# Fitting a nanobody to a DUF6916 domain

The target, a DUF6916 domain-containing protein from the Rhizobium/Agrobacterium group: MSISILNAGHLRPFVGTSFNLINEGGTSRVLLDKVIEYPASTAPGSSRTAFSMFFSLQKSESAQIESGHFAIEHDDLETIALVYIERILGSRPDKIRLEAAFN

The starting nanobody: QVQLQESGGGLVQAGGSLRLSCAASGNTSGILIMGWYRQAPGKERELVASIIGDRYTKYADSVKGRFTISRDNAKNTVYLQMNSLKPEDTAVYYCAAATTDRPNVVFGPNSPGLYWGQGTQVTVSS

Numbering is sequential along each chain and follows no antibody scheme. All structures and outcomes come from computation, not experiment.

The site combines a strand surface, including target N20, I22, A71 and E73, with a loop spanning target H74 to L82. The nanobody's CDR2 covers the strands, CDR3 pairs its backbone with the loop, and CDR1 touches both. Below, residues belong to the binder unless assigned to the target. The baseline is the best design so far, initially the starting sequence.

## 1. Y56L and F107T

For Y56L with F107T, the model expects binding to fall steeply. In the baseline, Y56 hydrogen-bonds to target N20 and E73 and rests against target I22, while F107 packs and pairs its backbone with target T79. The variant cannot be placed reliably. Losing aromatic surface is a plausible cause, but either edit could be responsible.

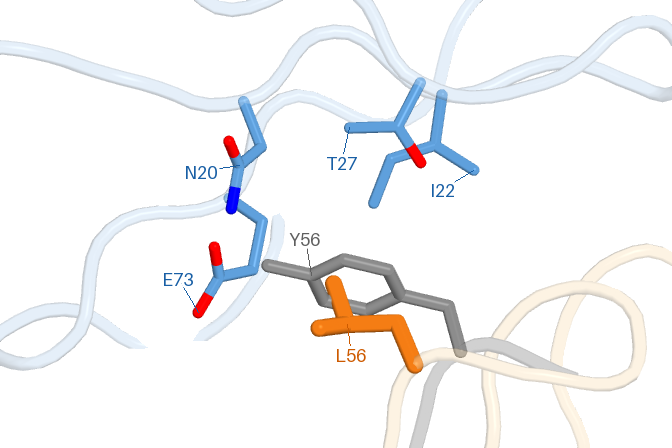
Y56L beside target N20, I22 and E73, with the old side chain gray, the new one orange and target residues blue. The close-ups each come from a single predicted structure, whose polar contacts are dashed; only those that persist from model to model count as bonds in the text.

## 2. Y56P and N104K

With Y56P and N104K, predicted affinity is compromised. Proline cannot supply the tyrosine's hydrogen bonds, and lysine adds charge where the N104 backbone pairs with target A81 and L82. No dependable arrangement emerges to tell these effects apart.

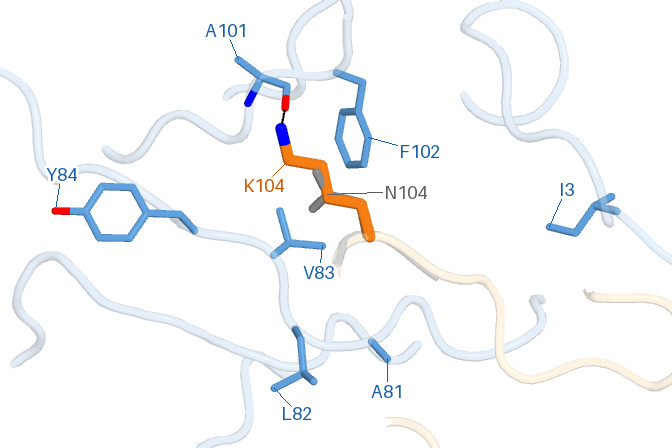
N104K near target A81, L82, V83 and F102.

## 3. S111L

S111L yields a binder predicted to grip less firmly than the baseline. This CDR3 serine has no lasting contact with the target, and the variant's position is uncertain, so the contacts leave the loss unexplained.

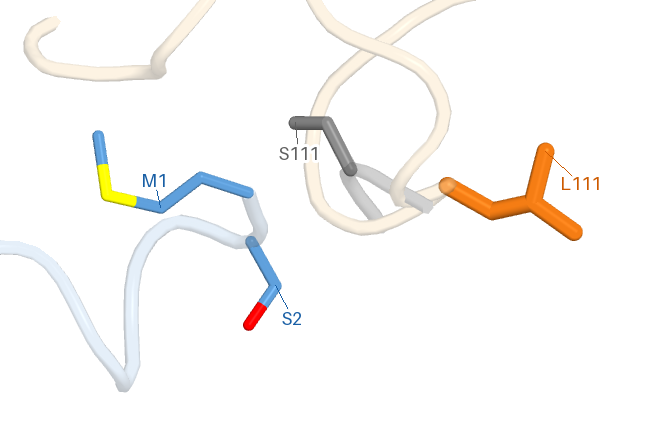
S111L overlaid on the baseline's pose, near target M1 and S2.

## 4. A98P and N104R

A98P with N104R moves predicted affinity up, and both edits enter the baseline. A98 only grazes target A81 and L82, whereas P98 settles against that alanine. R104 keeps the backbone bonds to target A81 and L82 and adds packing with target V83 and F102, though its charge lies near the similarly charged target R48. In CDR1, L32 leaves target L82 and I33 leaves target A81.

Arginine's longer reach may help, as may stiffening of CDR3 by proline. Neither edit can be credited alone.

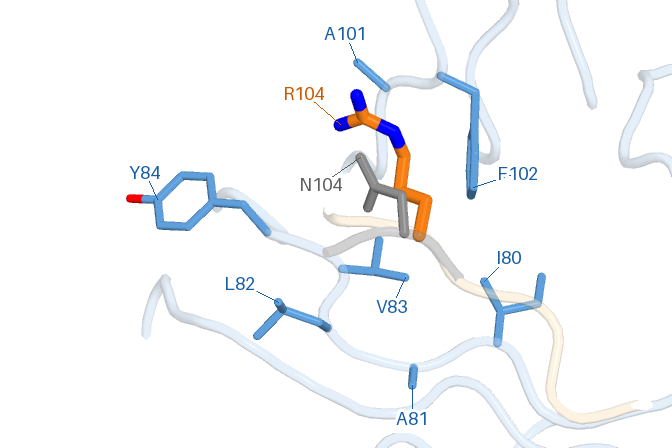
N104R among target A81, L82, V83 and F102.

## 5. S50A

For S50A, binding is expected to drop sharply. S50 makes no consistent target contact, yet without its hydroxyl the complex is poorly defined. The serine may support the nanobody's own loops, although the interface contacts cannot show this.

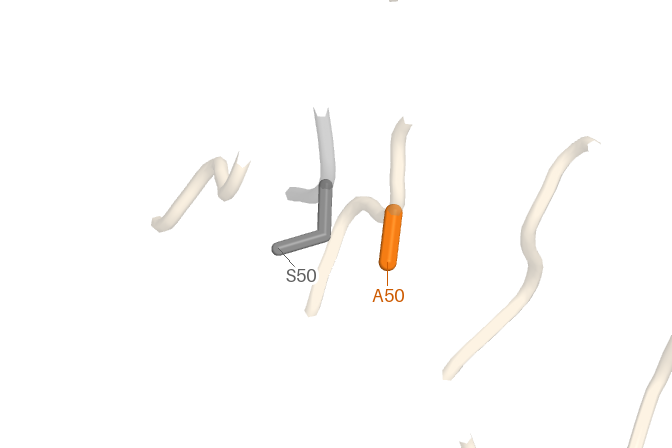
S50A, with no target residue close enough to draw.

## 6. I33W

Predicted affinity for I33W is severely compromised. I33, in CDR1, lies against target T79, while the tryptophan variant finds no convincing fit. The space beside the target loop may be too small for an indole ring.

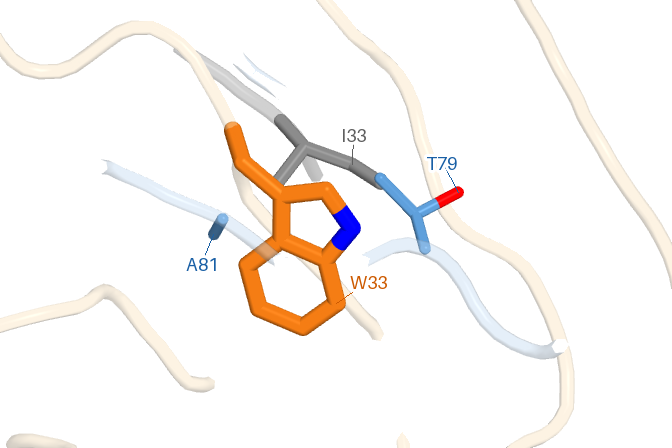
I33W beside target T79 and A81.

## 7. P109Y

P109Y gives a far weaker modelled grip than the baseline. Proline skims target E78, whereas tyrosine packs against target S2, I3 and E78. Other CDR3 contacts shift too: P98 and P103 meet target L82, P103 pairs its backbone with target V83, and R104 loses its backbone bonds to target A81 and L82. Replacing proline seems to rearrange the loop at a cost the added contacts do not repay.

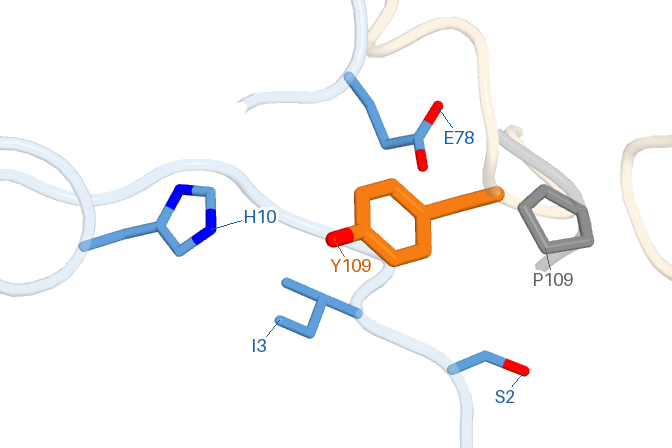
P109Y near target S2, I3 and E78.

## 8. I33F and S111D

I33F with S111D sends predicted affinity far down. In the baseline, I33 meets target T79 and S111 brushes target S4, but the variant has no trustworthy placement. Crowding by an aromatic ring would agree with trial 6, though the new aspartate may also contribute.

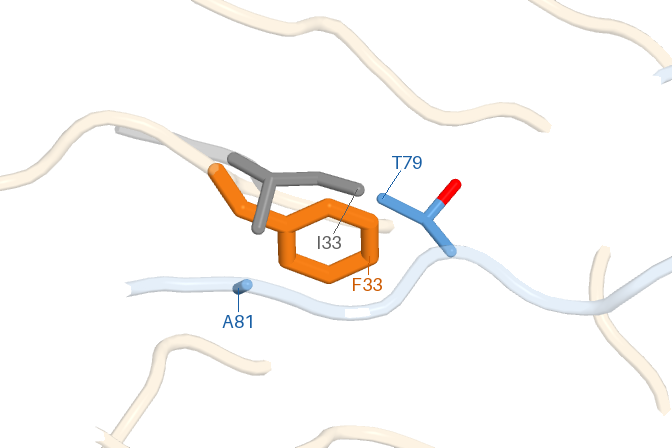
I33F beside target T79 and A81.

## 9. F107R

For F107R, the model expects a large fall in binding. F107 both hydrogen-bonds and packs with target T79, and its replacement leaves the binding geometry unresolved. Arginine could in principle form the same backbone bond, which suggests that the nonpolar ring itself matters, consistent with trial 1.

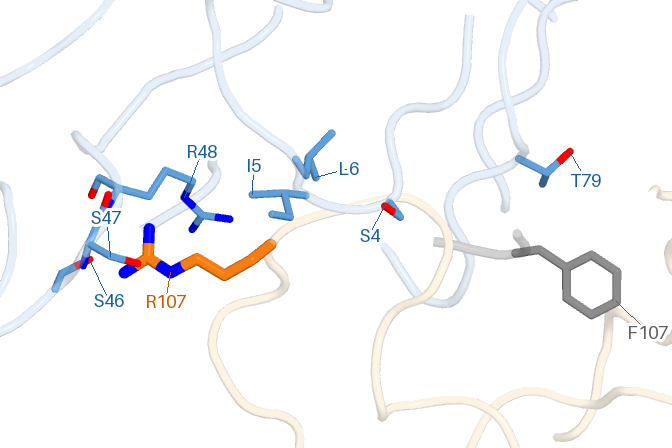
F107R overlaid on the baseline's pose, near target L6, R48 and T79.

## 10. R104W

Predicted affinity improves with R104W, which joins the baseline. Tryptophan retains the packing with target V83 and F102 and extends it to target L6 and I80, while the close approach of like charges at target R48 disappears. Elsewhere, L32 exchanges target A71 for target E24.

The backbone bonds from position 104 to target A81 and L82 are lost. Covering the hydrophobic patch with a broad ring and relieving repulsion apparently outweigh them.

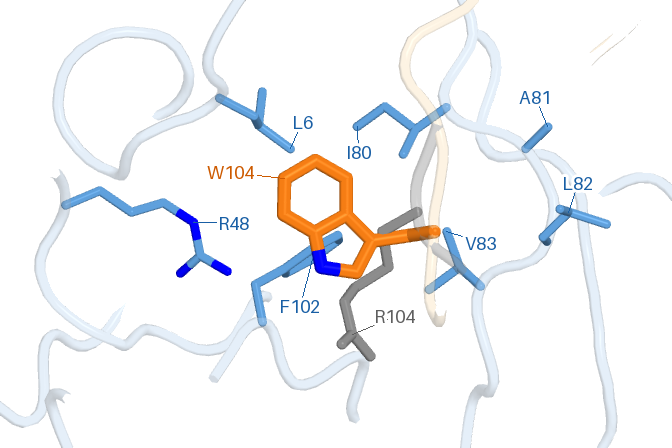
R104W among target L6, R48, I80, V83 and F102.

## 11. P98M

P98M yields a binder expected to hold far less firmly. P98 now only skims target A81 and L82, and methionine makes no stable contact. L32 and T100 gain target L82, but CDR1 loses its packing with target N23, E24 and T79. Proline's value may therefore lie in shaping the base of CDR3 and positioning its neighbors.

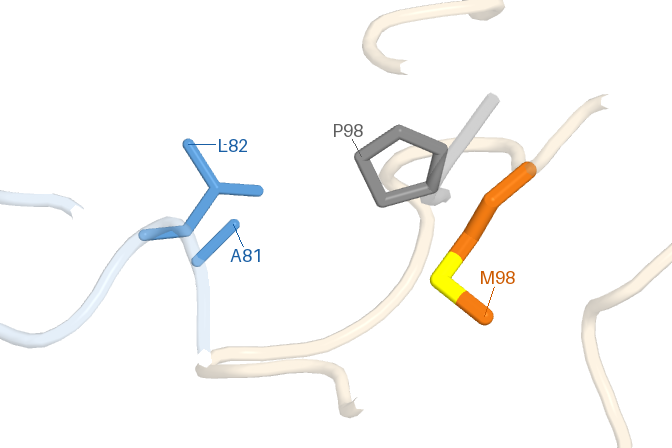
P98M near target A81 and L82.

## 12. V105L and N110F

V105L with N110F brings computed affinity down sharply. Position 105 keeps its backbone bond to target A81. The hydrogen bond from N110 to target S2 is lost, and phenylalanine merely grazes target S2 and S4. Trading a polar bond for a poorly packed ring could be costly, but the leucine may share responsibility.

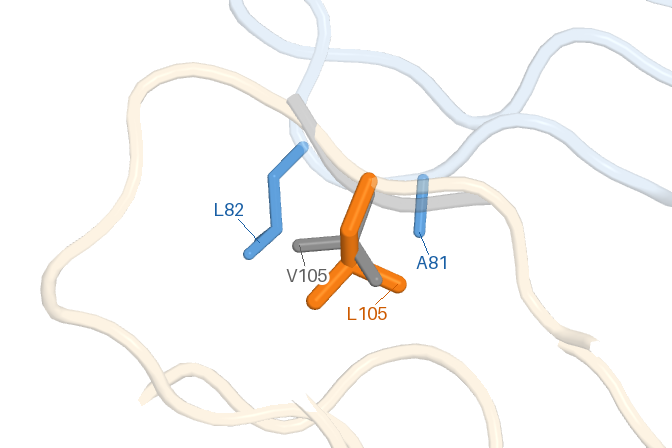
V105L beside target A81 and L82.

## 13. G108Y

For G108Y, the model expects much weaker binding. Glycine scarcely reaches target E78, whereas tyrosine packs with target S2, I3 and E78 and hydrogen-bonds to the backbone of the first two. L32 regains target A71, and K58 stops packing against target E73. The mostly richer contacts do not explain the loss. Perhaps the loop needs a backbone shape that glycine adopts most easily.

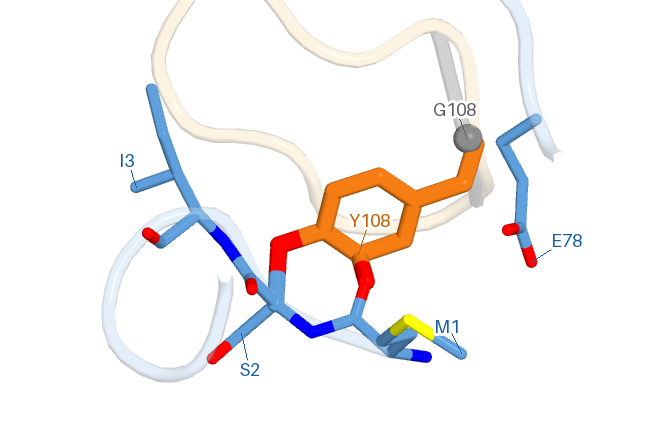
G108Y near target S2, I3 and E78.

## 14. T100Y

Predicted affinity is essentially unaltered by T100Y, so the baseline keeps threonine. Tyrosine turns a glancing contact with target L82 into real packing, and L32 regains target A71. The position appears to have room for a ring without rewarding it.

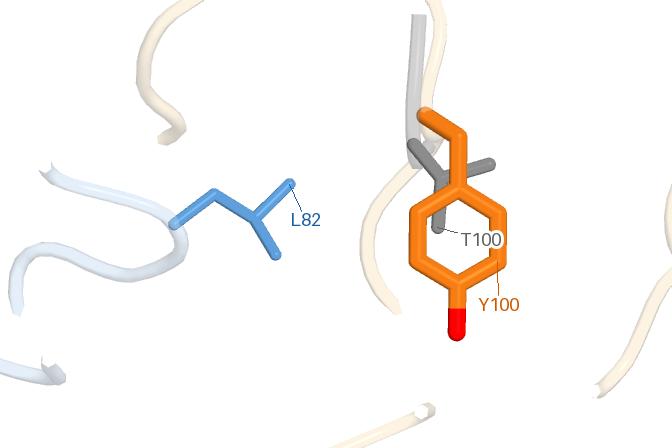
T100Y beside target L82.

## 15. V105M

V105M loosens the predicted grip relative to the baseline. Both residues make the same backbone bond to target A81, so the contacts offer no explanation. Valine's β-branching may favor the extended conformation used in backbone pairing, and neither methionine nor the leucine of trial 12 has that branch.

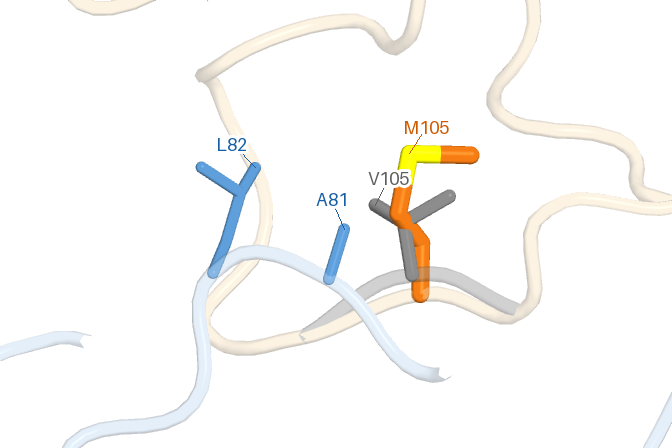
V105M beside target A81 and L82.

## 16. I52K and P112H

I52K with P112H drives predicted affinity far down. I52 nestles against target I22, A71 and E73, while P112 lightly touches target S4. The variant has no well-defined bound position. Placing a charge against target I22 and A71 may be unfavorable even with a glutamate nearby, but losing the CDR3 proline could matter too.

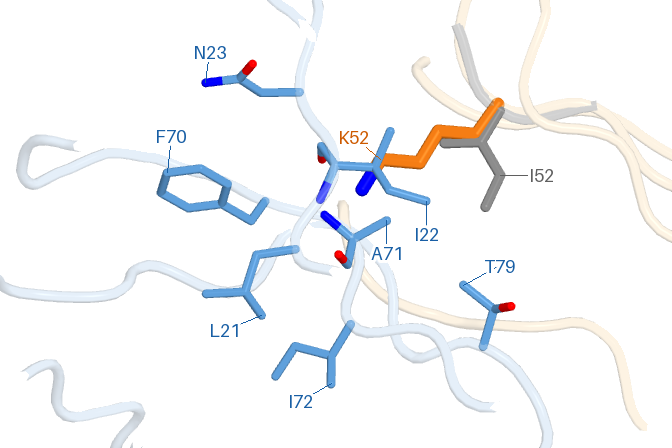
I52K overlaid on the baseline's pose, near target I22, F70 and A71.

## 17. D101K

For D101K, the model expects binding to rise, and the edit is kept. Neither aspartate nor lysine contacts the target persistently from this CDR3 position. Reversing the charge might suit the site's several acidic residues at long range, or alter the loop's conformation, but no direct contact accounts for the gain.

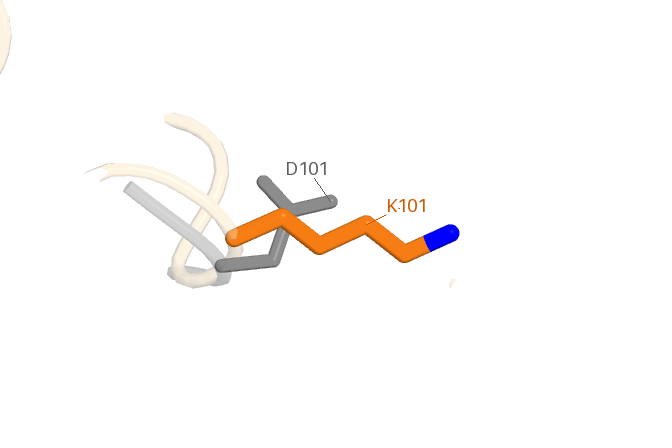
D101K, with no target residue close enough to draw.

## The resulting design

The best design overall: QVQLQESGGGLVQAGGSLRLSCAASGNTSGILIMGWYRQAPGKERELVASIIGDRYTKYADSVKGRFTISRDNAKNTVYLQMNSLKPEDTAVYYCAAPTTKRPWVVFGPNSPGLYWGQGTQVTVSS

It carries A98P, D101K and N104W, the last reached by way of arginine. It is predicted to bind far better than the starting nanobody, and its interface is modelled with confidence.

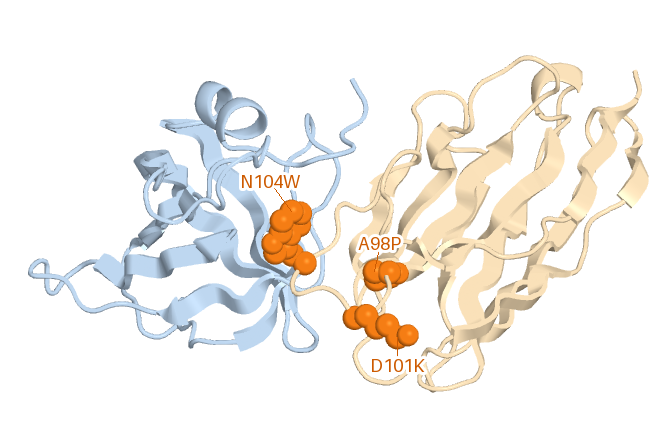
The whole final complex, with the target pale blue, the binder pale orange and the side chains changed by A98P, D101K and N104W as orange spheres.

## What this target wants from a binder

The predictions favor a CDR3 that pairs its backbone with the target loop and covers the adjoining hydrophobic patch. V105 and F107 bond to target A81 and T79 respectively, with a β-branched residue apparently preferred at 105 and a nonpolar ring at 107. A large aromatic at 104 spans target L6, I80, V83 and F102, and V106 adds packing nearby. Supporting these, the predictions favor proline over methionine at 98, lysine over aspartate at 101, and serine over alanine at 50.

On the strands, the favored design retains aliphatic I52, the ring and hydroxyl of Y56, and a salt bridge from K58 to target E73, although none was tested alone. Framework K75 forms another salt bridge with target E24.

The predictions argue against aromatic bulk at 33, leucine at 111, and tyrosine in place of G108 or P109. Those tyrosines add contacts with the target's N-terminus yet greatly weaken predicted binding, which suggests that preserving the loop's shape matters more there than enlarging the interface.